# Mutating an antibody Fv against an acyl-CoA thioesterase

The binder covers a patch of strands and neighbouring loops on an acyl-CoA thioesterase from the PVC group of bacteria, a surface that mixes hydrophobic, polar and charged side chains. All structures here are computed models, and every binding outcome is a prediction drawn from them rather than a measurement.

Target sequence: MEKADTVRFDNYKVIKPEDLNHYGYLFGGKLLQWVDEFSWIAASIEFPNHSFVTLEMDKVEFRRSVRQGAILQFAIEKIYQGRASVKYQVKVFVKNDPAENHHEIFRTNVTFVSVDSNQKIRPIFTH

Starting binder: VH: QVQLVQSGAEVKKPGASVKVSCKAFGYTFTDHFIHWVRQAPGQGLEWVGWIHPGSGKTNYAQKFQGRVTMTRDTSISTAYMELSRLRSDDTAVYYCAREPKDRPYFVIWGQGTMVTVSS VL: DIQMTQSPSSVSASVGDRVTIACRASESVVIMLNWYQQRPGKAPQLLITAASDLGSGVPSRFSGSGSGTDFTLTINSLQPEDFATYYCQQGHLDHLTFGGGTKLEIK

Predicted structure:
């Protein structure tokens, strides 16, 4: 299997008090919001003459609690491109916790479809 | 208006080749994919492949790889499908269909070309 | 290639009936699933694109649903002109594939 040239996108977030639930852990909904937003940004940068809408996000499992002051890295990589869709894998790591050194705390895939101004599906044009 | 007009019916012997033409009218030929889809008598639809007339790029179904060649002549807005080493099970109606660059489906189809392979 | 399996292969129904046709993909096609209607001796005509979007001029009695691997075409209140063969087709990958077809016959 030959390694393909893959464009990788990284985004970072510092977890603040307003990001926490009443137990003092990051809201899962906030994490999902950032995952969707950063992967959409990756798609928009990679295919700048196209508009994308999120079609689906793969099954979500929250493996670890995240506390205030954590610095999250969102590592984003295209793993699949169909004729009118693109799928990005998003891995999330805690970067400032020696006990969790480089440990992946979250992973999912986000699928976007290319659309026109009327929200109709449009093939990804690479010419 | 926008249409695809195909060449007439063909009768061929096993082992021969056939070349079906598909002439485009009413749109910019080089902007949109031309797909070829066949249908054996009483059977379902089977995708053969596509050509992009602007670039000349092609993509063939695995079943036809090595036996099919798709070409075009942009000066006369015509796409061609050539199928070689014909067998009796290649007997079918062969359609060309346009896939617009901005829509992932076929609205405009040619009228079909019956190719009969018999000894 | 992605294999498309349609069921049933044929169905007999009366005018006014509701008919549901299933299409299953061997792997996810997301929503890149089209439905075509073909009358005898004619080229296929687009019915539904993107799993659920009706083609231009297609009557509202037709509807599509599904995503991933499982899709359905529903015809509410069959009309005489609906007796035809229906094909699903995935456009997710560069190698397009059709289902085997479902022939809808008058009872």
């Amino acid at each position: 299997m030959e390694k393909a040239d893959t464009v990788r996108f990284d985004n970072y977030k510092v977890i603040k008090p307003e990001d926490l639930n009443h137990y003092g852990y990051l809201f899962g909904g906030k994490l999902l919001q950032w995952v969707d937003e950063f992967s959409w940004i990756a798609a928009s940068i990679e295919f700048p003459n196209h508009s994308f809408v999120t079609l689906e996000m793969d099954k979500v499992e929250f493996r670890r609690s995240v506390r205030q002051g954590a610095i999250l890295q969102f590592a984003i990589e295209k793993i699949y491109q169909g004729r009118a869709s693109v799928k990005y894998q998003v891995k999330v790591f805690v970067k400032n916790d020696p006990a969790e050194n480089h440990h992946e705390i979250f992973r999912t895939n986000v699928t976007f479809v290319s659309v026109d101004s009327n929200q109709k599906i449009r093939p990804i044009f690479t010419h | 208006q926008v249409q695809l007009v195909q060449s007439g019916a063909e009768v061929k012997k096993p082992g021969a080749s056939v070349k079906v033409s598909c002439k485009a009218f009413g749109y910019t030929f080089t902007d949109h994919f031309i797909h070829w889809v066949r249908q054996a008598p009483g059977q379902g639809l089977e995708w053969v492949g596509w050509i992009h007339p602007g670039s000349g790029k092609t993509n063939y179904a695995q079943k036809f790889q090595g036996r099919v060649t798709m070409t075009r002549d942009t000066s006369i807005s015509t796409a061609y499908m050539e199928l070689s080493r014909l067998r009796s099970d290649d007997t079918a109606v062969y359609y060309c269909a346009r896939e617009p660059k901005d829509r992932p489906y076929f609205v405009i189809w040619g009228q079909g070309t019956m190719v009969t392979v018999s000894s | 290639d992605i294999q498309m399996t349609q069921s049933p292969s044929s169905v007999s129904a009366s005018v006014g009936d509701r008919v549901t046709i299933a299409c299953r993909a061997s792997e996810s096609v997301v929503i890149m699933l089209n439905w075509y209607q073909q009358r005898p001796g004619k080229a296929p005509q687009l019915l539904i694109t993107a799993a659920s979007d009706l083609g231009s001029g297609v009557p509202s009695r037709f509807s599509g649903s599904g995503s991933g691997t499982d899709f359905t075409l529903t015809i509410n209140s069959l009309q005489p002109e609906d007796f035809a063969t229906y094909y699903c087709q995935q456009g997710h990958l560069d190698h397009l594939t059709f289902g085997g077809g479902t022939k809808l016959e008058i009872k």

Binder residues are labelled VH or VL and numbered sequentially along each chain, not by an antibody numbering scheme. Each mutant is made from, and compared with, the parent, meaning the best design so far. The first parent is the starting binder, which has no reliable modelled position on the target.

## VH D to W at position 102 and VL H to I at position 92

What happens when hydrophobic residues replace an acid in CDR-H3 and a histidine in CDR-L3?

Result: The pair is expected to hurt binding, and the parent stays. Neither design can be placed reliably on the target, so contacts cannot explain the difference.

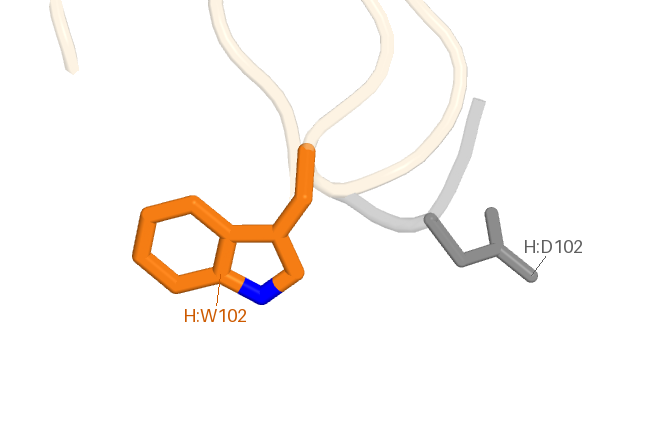
VH D to W at position 102, with the old binder laid onto the new pose, the old side chain gray and the new one orange; target residues, blue in other close-ups, are too distant to be drawn. In every panel, a dashed line is a polar contact in that particular model; some don't hold up in repeat predictions, and the text doesn't count them.

## VL H to E at position 92

How does glutamate fare at the same CDR-L3 position?

Result: The modelled interaction gets stronger, and this mutant becomes the parent. The binder now takes a definite pose. VL E92 hydrogen-bonds to target Y80, S85 and the backbone of A84, and rests against Y80 and G82. Its own backbone pairs with that of target R83. These polar contacts plausibly help seat CDR-L3 against the target loop.

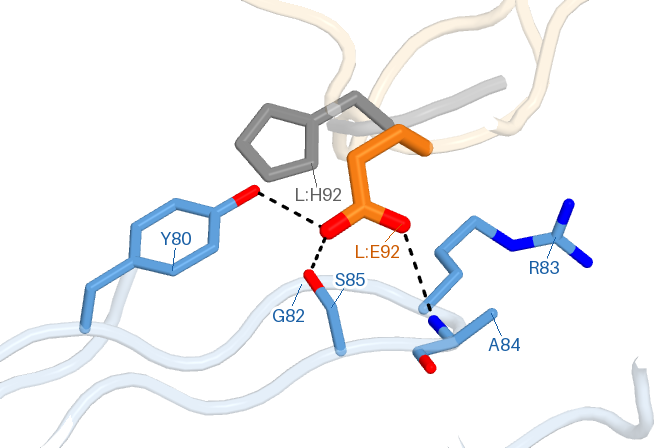
VL H to E at position 92, with target Y80, G82, R83, A84 and S85.

## VH R to F at position 103 and VL I to M at position 31

What follows from an aromatic ring in CDR-H3 together with a flexible methionine in CDR-L1?

Result: Binding is predicted to weaken greatly, and neither mutation is kept. In the parent, VH R103 forms a salt bridge with target D116, while VL I31 lies against hydrophobic target residues L55, V113 and I121. The mutant has no dependable pose. Phenylalanine cannot supply the charge pair, but either mutation could contribute to the loss.

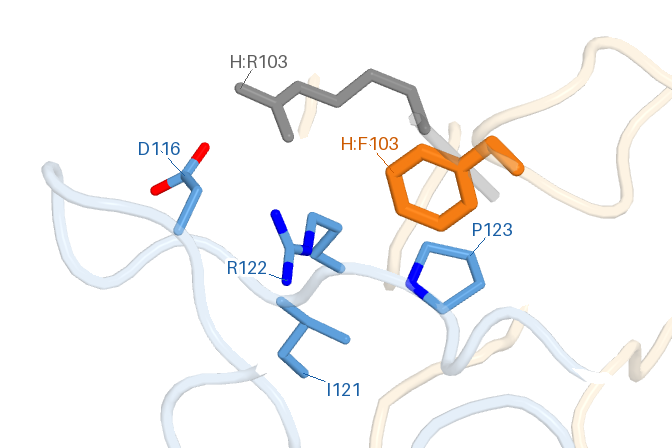
VH R to F at position 103, with target D116, I121, R122 and P123.

## VL A to L at position 50

What does a larger hydrophobic side chain do in CDR-L2?

Result: It is expected to hurt badly, so alanine stays. VL A50 touches target I121 in the parent, whereas the leucine mutant cannot be placed with confidence. The space may fit a methyl group and little more.

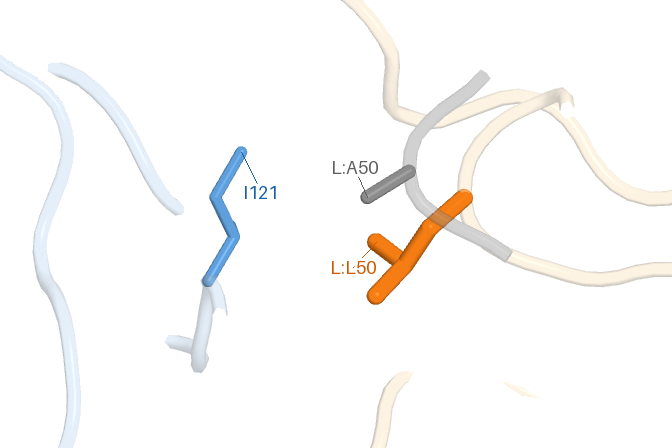
VL A to L at position 50, beside target I121.

## VH R to P at position 103 and VL I to M at position 31

How does the CDR-L1 methionine fare when paired with proline in CDR-H3?

Result: The modelled interaction gets much weaker, and the parent is unchanged. No reliable pose remains to show the salt bridge to target D116 or the packing around VL position 31. Proline removes the charge and restricts the backbone, but its effect cannot be separated from that of the methionine.

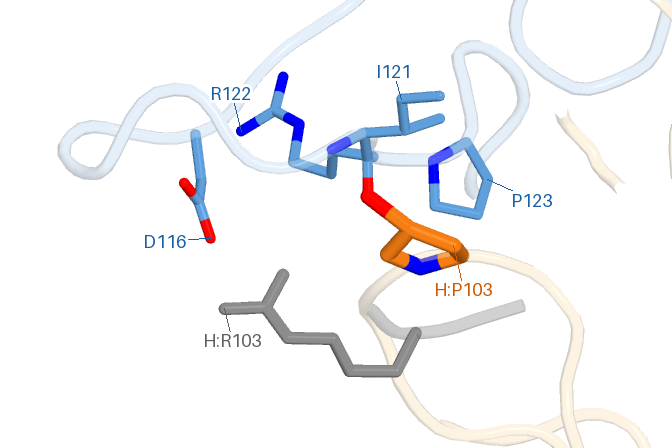
VH R to P at position 103, with target D116, I121, R122 and P123.

## VL G to L at position 91

What happens when a CDR-L3 glycine gains a branched, hydrophobic side chain?

Result: This is predicted to weaken binding sharply, and glycine is retained. The backbone of VL G91 hydrogen-bonds to target R83 in the parent; with leucine, the binder's placement becomes uncertain. A side chain may crowd that close approach or alter the loop's shape.

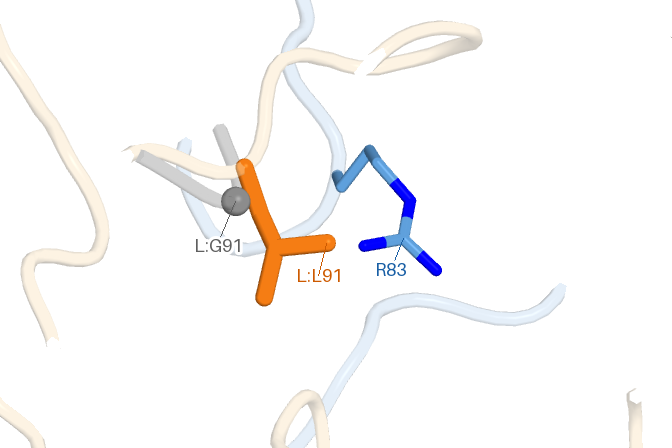
VL G to L at position 91, with the mutant laid onto the parent's pose beside target R83.

## VL G to Q at position 91

What about polar glutamine in the same place?

Result: Glutamine is also expected to hurt severely and is dropped. Although its amide can form hydrogen bonds, the parent's backbone contact with target R83 gives way to a model with no settled pose. This suggests a problem of space or backbone geometry beyond leucine's hydrophobicity.

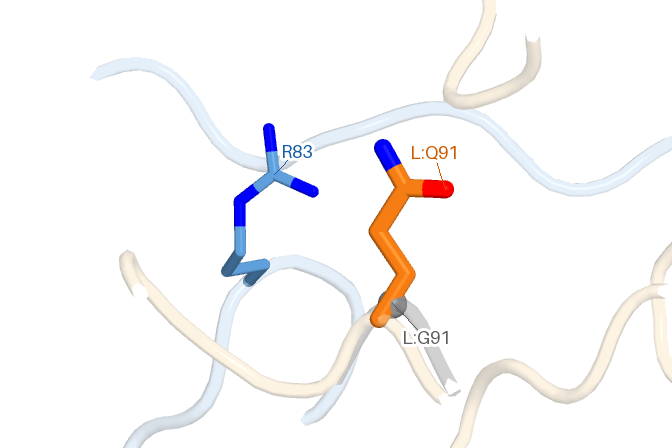
VL G to Q at position 91, with the mutant laid onto the parent's pose beside target R83.

## VH P to L at position 104 and VL E to N at position 92

What comes of leucine in CDR-H3 combined with a shorter, neutral residue in CDR-L3?

Result: Together they are predicted to strengthen binding, and both carry forward. VH P104 lies against target I121 and P123, whereas VH L104 meets R83 and P123. VL N92 keeps the hydrogen bonds to target Y80, S85 and the R83 backbone, but loses glutamate's packing and its bond to A84.

Nearby, VL V30 gains contact with target L55, and VL M32 with target V113. VL I31 leaves target V113, and VL A50 leaves target I121. The repacking may underlie the gain, though this comparison credits neither mutation alone.

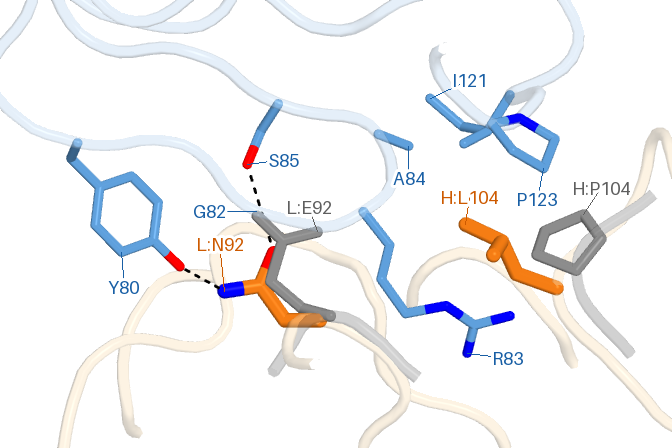
VL E to N at position 92 and VH P to L at position 104, with target Y80, G82, R83, A84, S85, I121 and P123.

## VL G to E at position 91

How does an acidic side chain fare next to target R83?

Result: The modelled interaction gets weaker, so glycine stays. VL E91 forms a salt bridge with target R83 in place of the backbone hydrogen bond, and the pose shifts. VH F33 and W50 now meet target R83, and VH K101 reaches target F125. Meanwhile VH L104, VL I31 and VL M32 lose their packing with target R83, L55 and A84, respectively. The charge pair apparently does not repay the cost of accommodating a side chain here.

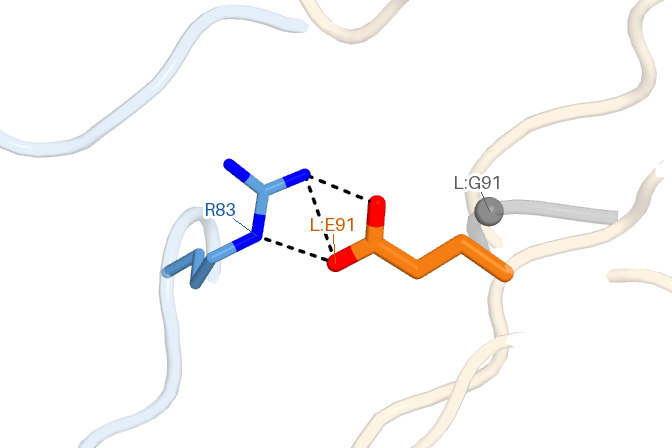
VL G to E at position 91, with the old binder laid onto the new pose beside target R83.

## VH R to T at position 103

What happens when threonine replaces the CDR-H3 arginine and nothing else changes?

Result: Predicted binding becomes far weaker, and arginine is kept. The salt bridge to target D116 disappears, and VH T103 only grazes target P123. This mutant isolates the position, and all three replacements fit the inference that arginine's reach and positive charge matter.

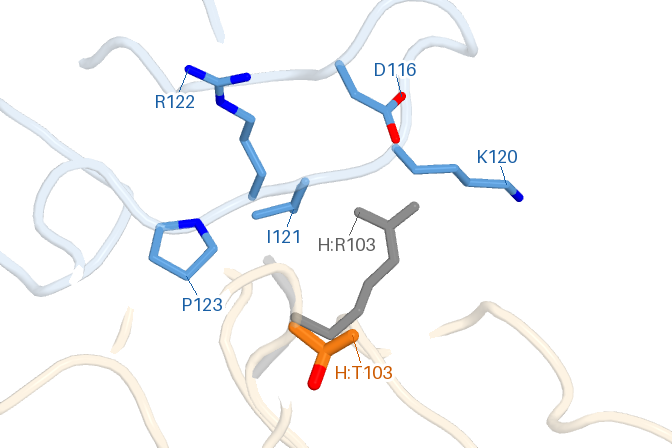
VH R to T at position 103, with target D116, K120, I121, R122 and P123.

## VL M to L at position 32 and VL L to I at position 93

What is the effect of exchanging hydrophobic residues in CDR-L1 and CDR-L3?

Result: The modelled interaction is about the same, and the parent stays. VL L32 keeps methionine's contacts with target A84 and I121 but not V113. VL I93 rests on target Y80, as leucine does. Similar chemistry seems to preserve enough of the packing.

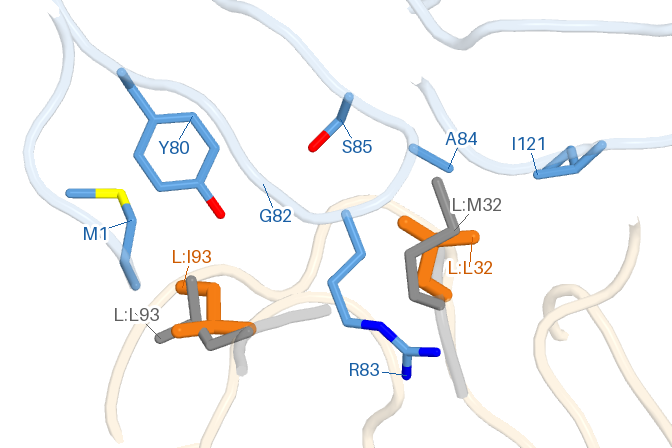
VL M to L at position 32 and L to I at position 93, with target M1, Y80, G82, R83, A84, S85 and I121.

## VL N to H at position 92

What does restoring the starting histidine do in this parent?

Result: It is expected to help, and this mutant becomes the parent. VL H92 keeps the backbone pairing with target R83 and leans on Y80, giving up asparagine's hydrogen bonds to Y80 and S85. Ring packing may compensate, though the contacts do not clearly explain the gain. The parent now differs from the start only by VH L104, which points to a benefit from that leucine.

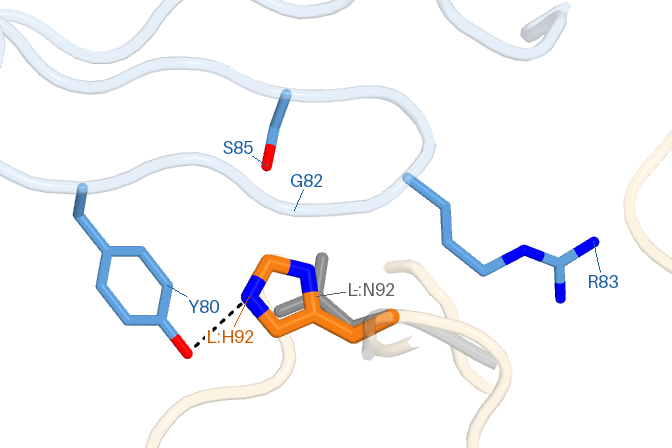
VL N to H at position 92, with target Y80, G82, R83 and S85.

## VH H to Y at position 52

How does a larger aromatic residue fare in CDR-H2?

Result: Predicted binding is essentially unchanged, so the mutation is not kept. Neither histidine nor tyrosine holds a lasting contact with the target here, which probably explains the indifference.

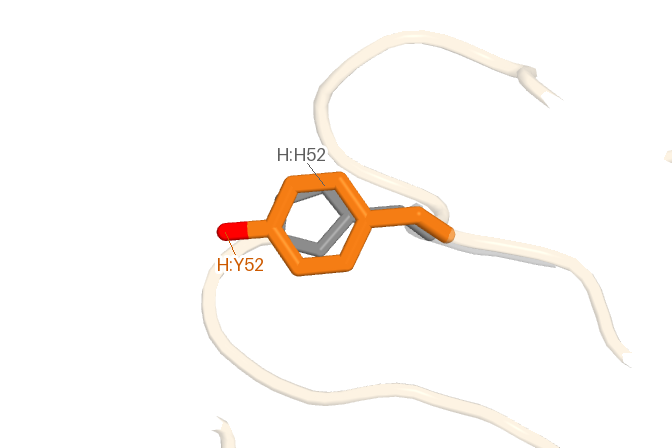
VH H to Y at position 52, with no target residue close enough to be drawn.

## VH F to E at position 33 and VH H to Y at position 52

What if that tyrosine comes with a glutamate in CDR-H1?

Result: The modelled interaction gets stronger, and both mutations pass to the new parent. Neither old residue contacts the target consistently. Now VH E33 hydrogen-bonds to and lies against target H127, while VH Y52 and the unchanged VH W50 also close around it. Since tyrosine alone makes little difference, glutamate appears to drive the gain, either by itself or in cooperation with the tyrosine.

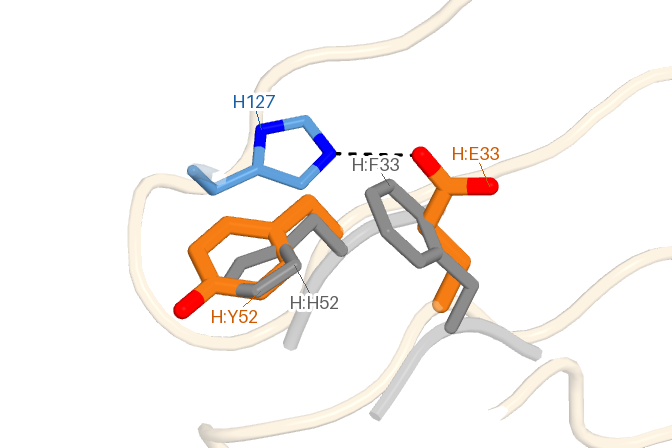
VH F to E at position 33 and H to Y at position 52, with target H127.

## VL H to E at position 92, alongside the VH mutations

How does glutamate compare with histidine in the current parent?

Result: It is expected to make little difference, and histidine stays. Here VL H92 makes only the backbone hydrogen bond to target R83. Glutamate keeps it, adds hydrogen bonds to target A84 and S85, and touches Y80 and G82.

Elsewhere, VL V30 and L93 gain contact with target Y80, and VL L96 with target R83. However, VL V30 leaves target L55, and VL M32 leaves target A84 and V113. Gains and losses may cancel, showing how a mutation's value can depend on its parent.

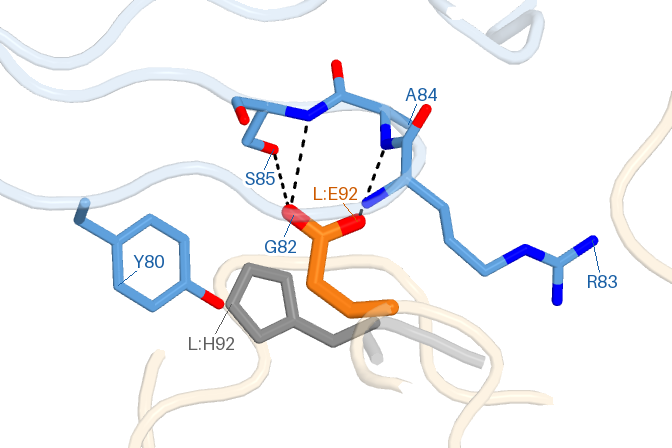
VL H to E at position 92, with target Y80, G82, R83, A84 and S85.

## VH Y to F at position 52 and VL L to I at position 96

What follows from removing a hydroxyl in CDR-H2 and moving a side-chain branch in CDR-L3?

Result: The modelled interaction holds roughly level, and the parent is retained. VH F52 sits against target H127 as tyrosine does, suggesting that the ring matters more than the hydroxyl. At VL position 96, both residues merely brush target R83.

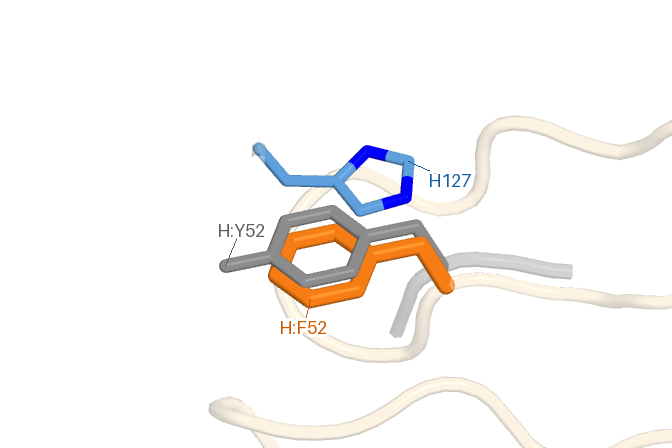
VH Y to F at position 52, beside target H127.

## VH W to H at position 50 and VL L to Y at position 96

What happens with a smaller ring in CDR-H2 and a new one in CDR-L3?

Result: The combination is predicted to weaken binding and is not kept. VH H50 loses tryptophan's packing against target H127 and scarcely reaches R83. VL Y96 hydrogen-bonds to and rests on target R83, VH E33 gains a salt bridge to it, and VL L93 meets target Y80. However, VL G91 loses its backbone hydrogen bond to target R83. The lost contacts may outweigh the new ones, though neither mutation is tested alone.

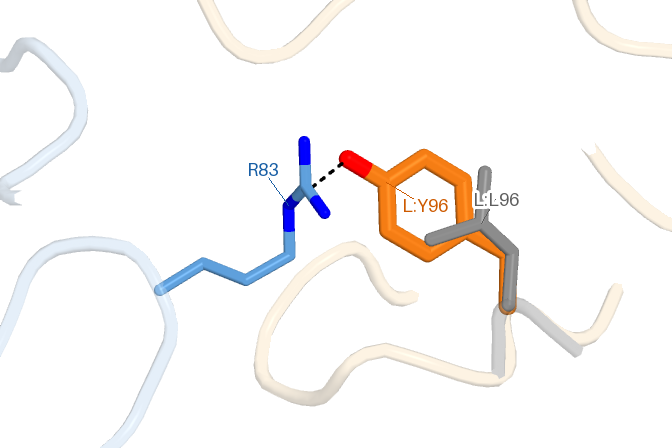
VL L to Y at position 96, beside target R83.

## The final design and what this target wants

The best design overall carries VH F to E at position 33, H to Y at position 52 and P to L at position 104, with VL back at its starting sequence. Its modelled interface is confident, and it is predicted to bind far more strongly than the start.

Final binder: VH: QVQLVQSGAEVKKPGASVKVSCKAFGYTFTDHEIHWVRQAPGQGLEWVGWIYPGSGKTNYAQKFQGRVTMTRDTSISTAYMELSRLRSDDTAVYYCAREPKDRLYFVIWGQGTMVTVSS VL: DIQMTQSPSSVSASVGDRVTIACRASESVVIMLNWYQQRPGKAPQLLITAASDLGSGVPSRFSGSGSGTDFTLTINSLQPEDFATYYCQQGHLDHLTFGGGTKLEIK

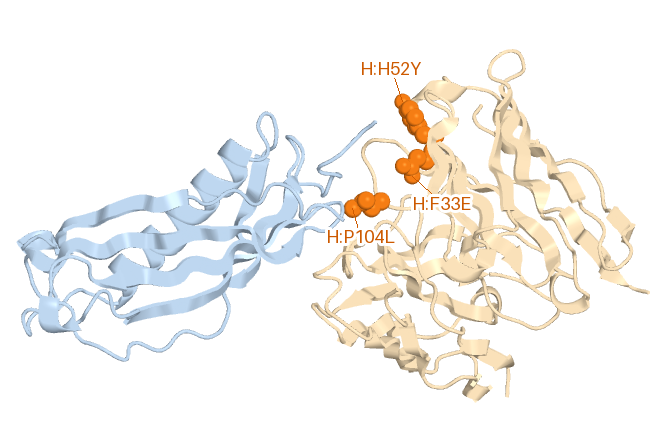
The whole final complex, with the target pale blue, the binder pale orange and the side chains that differ from the start as orange spheres.

The predictions favor a long, positive side chain at VH position 103 to pair with target D116. Around target R83, they favor leucine at VH position 104 and backbone hydrogen bonds from VL G91 and VL position 92, where histidine and glutamate do about equally well in the final setting. VH E99 also forms a salt bridge with target R83, though no mutant tests it.

Hydrophobic VL V30, I31 and M32 cover the target patch formed by L55, A84, T111, V113 and I121. At target H127, the models favor the hydrogen-bonding VH E33 together with VH W50 and an aromatic ring, tyrosine or phenylalanine, at VH position 52.

The predictions argue against replacing VH R103, adding a bulky side chain at VL position 91 or enlarging VL A50 to leucine. They also caution against gaining new contacts with target R83 at the expense of its hydrogen bond to the VL G91 backbone and the packing already in place.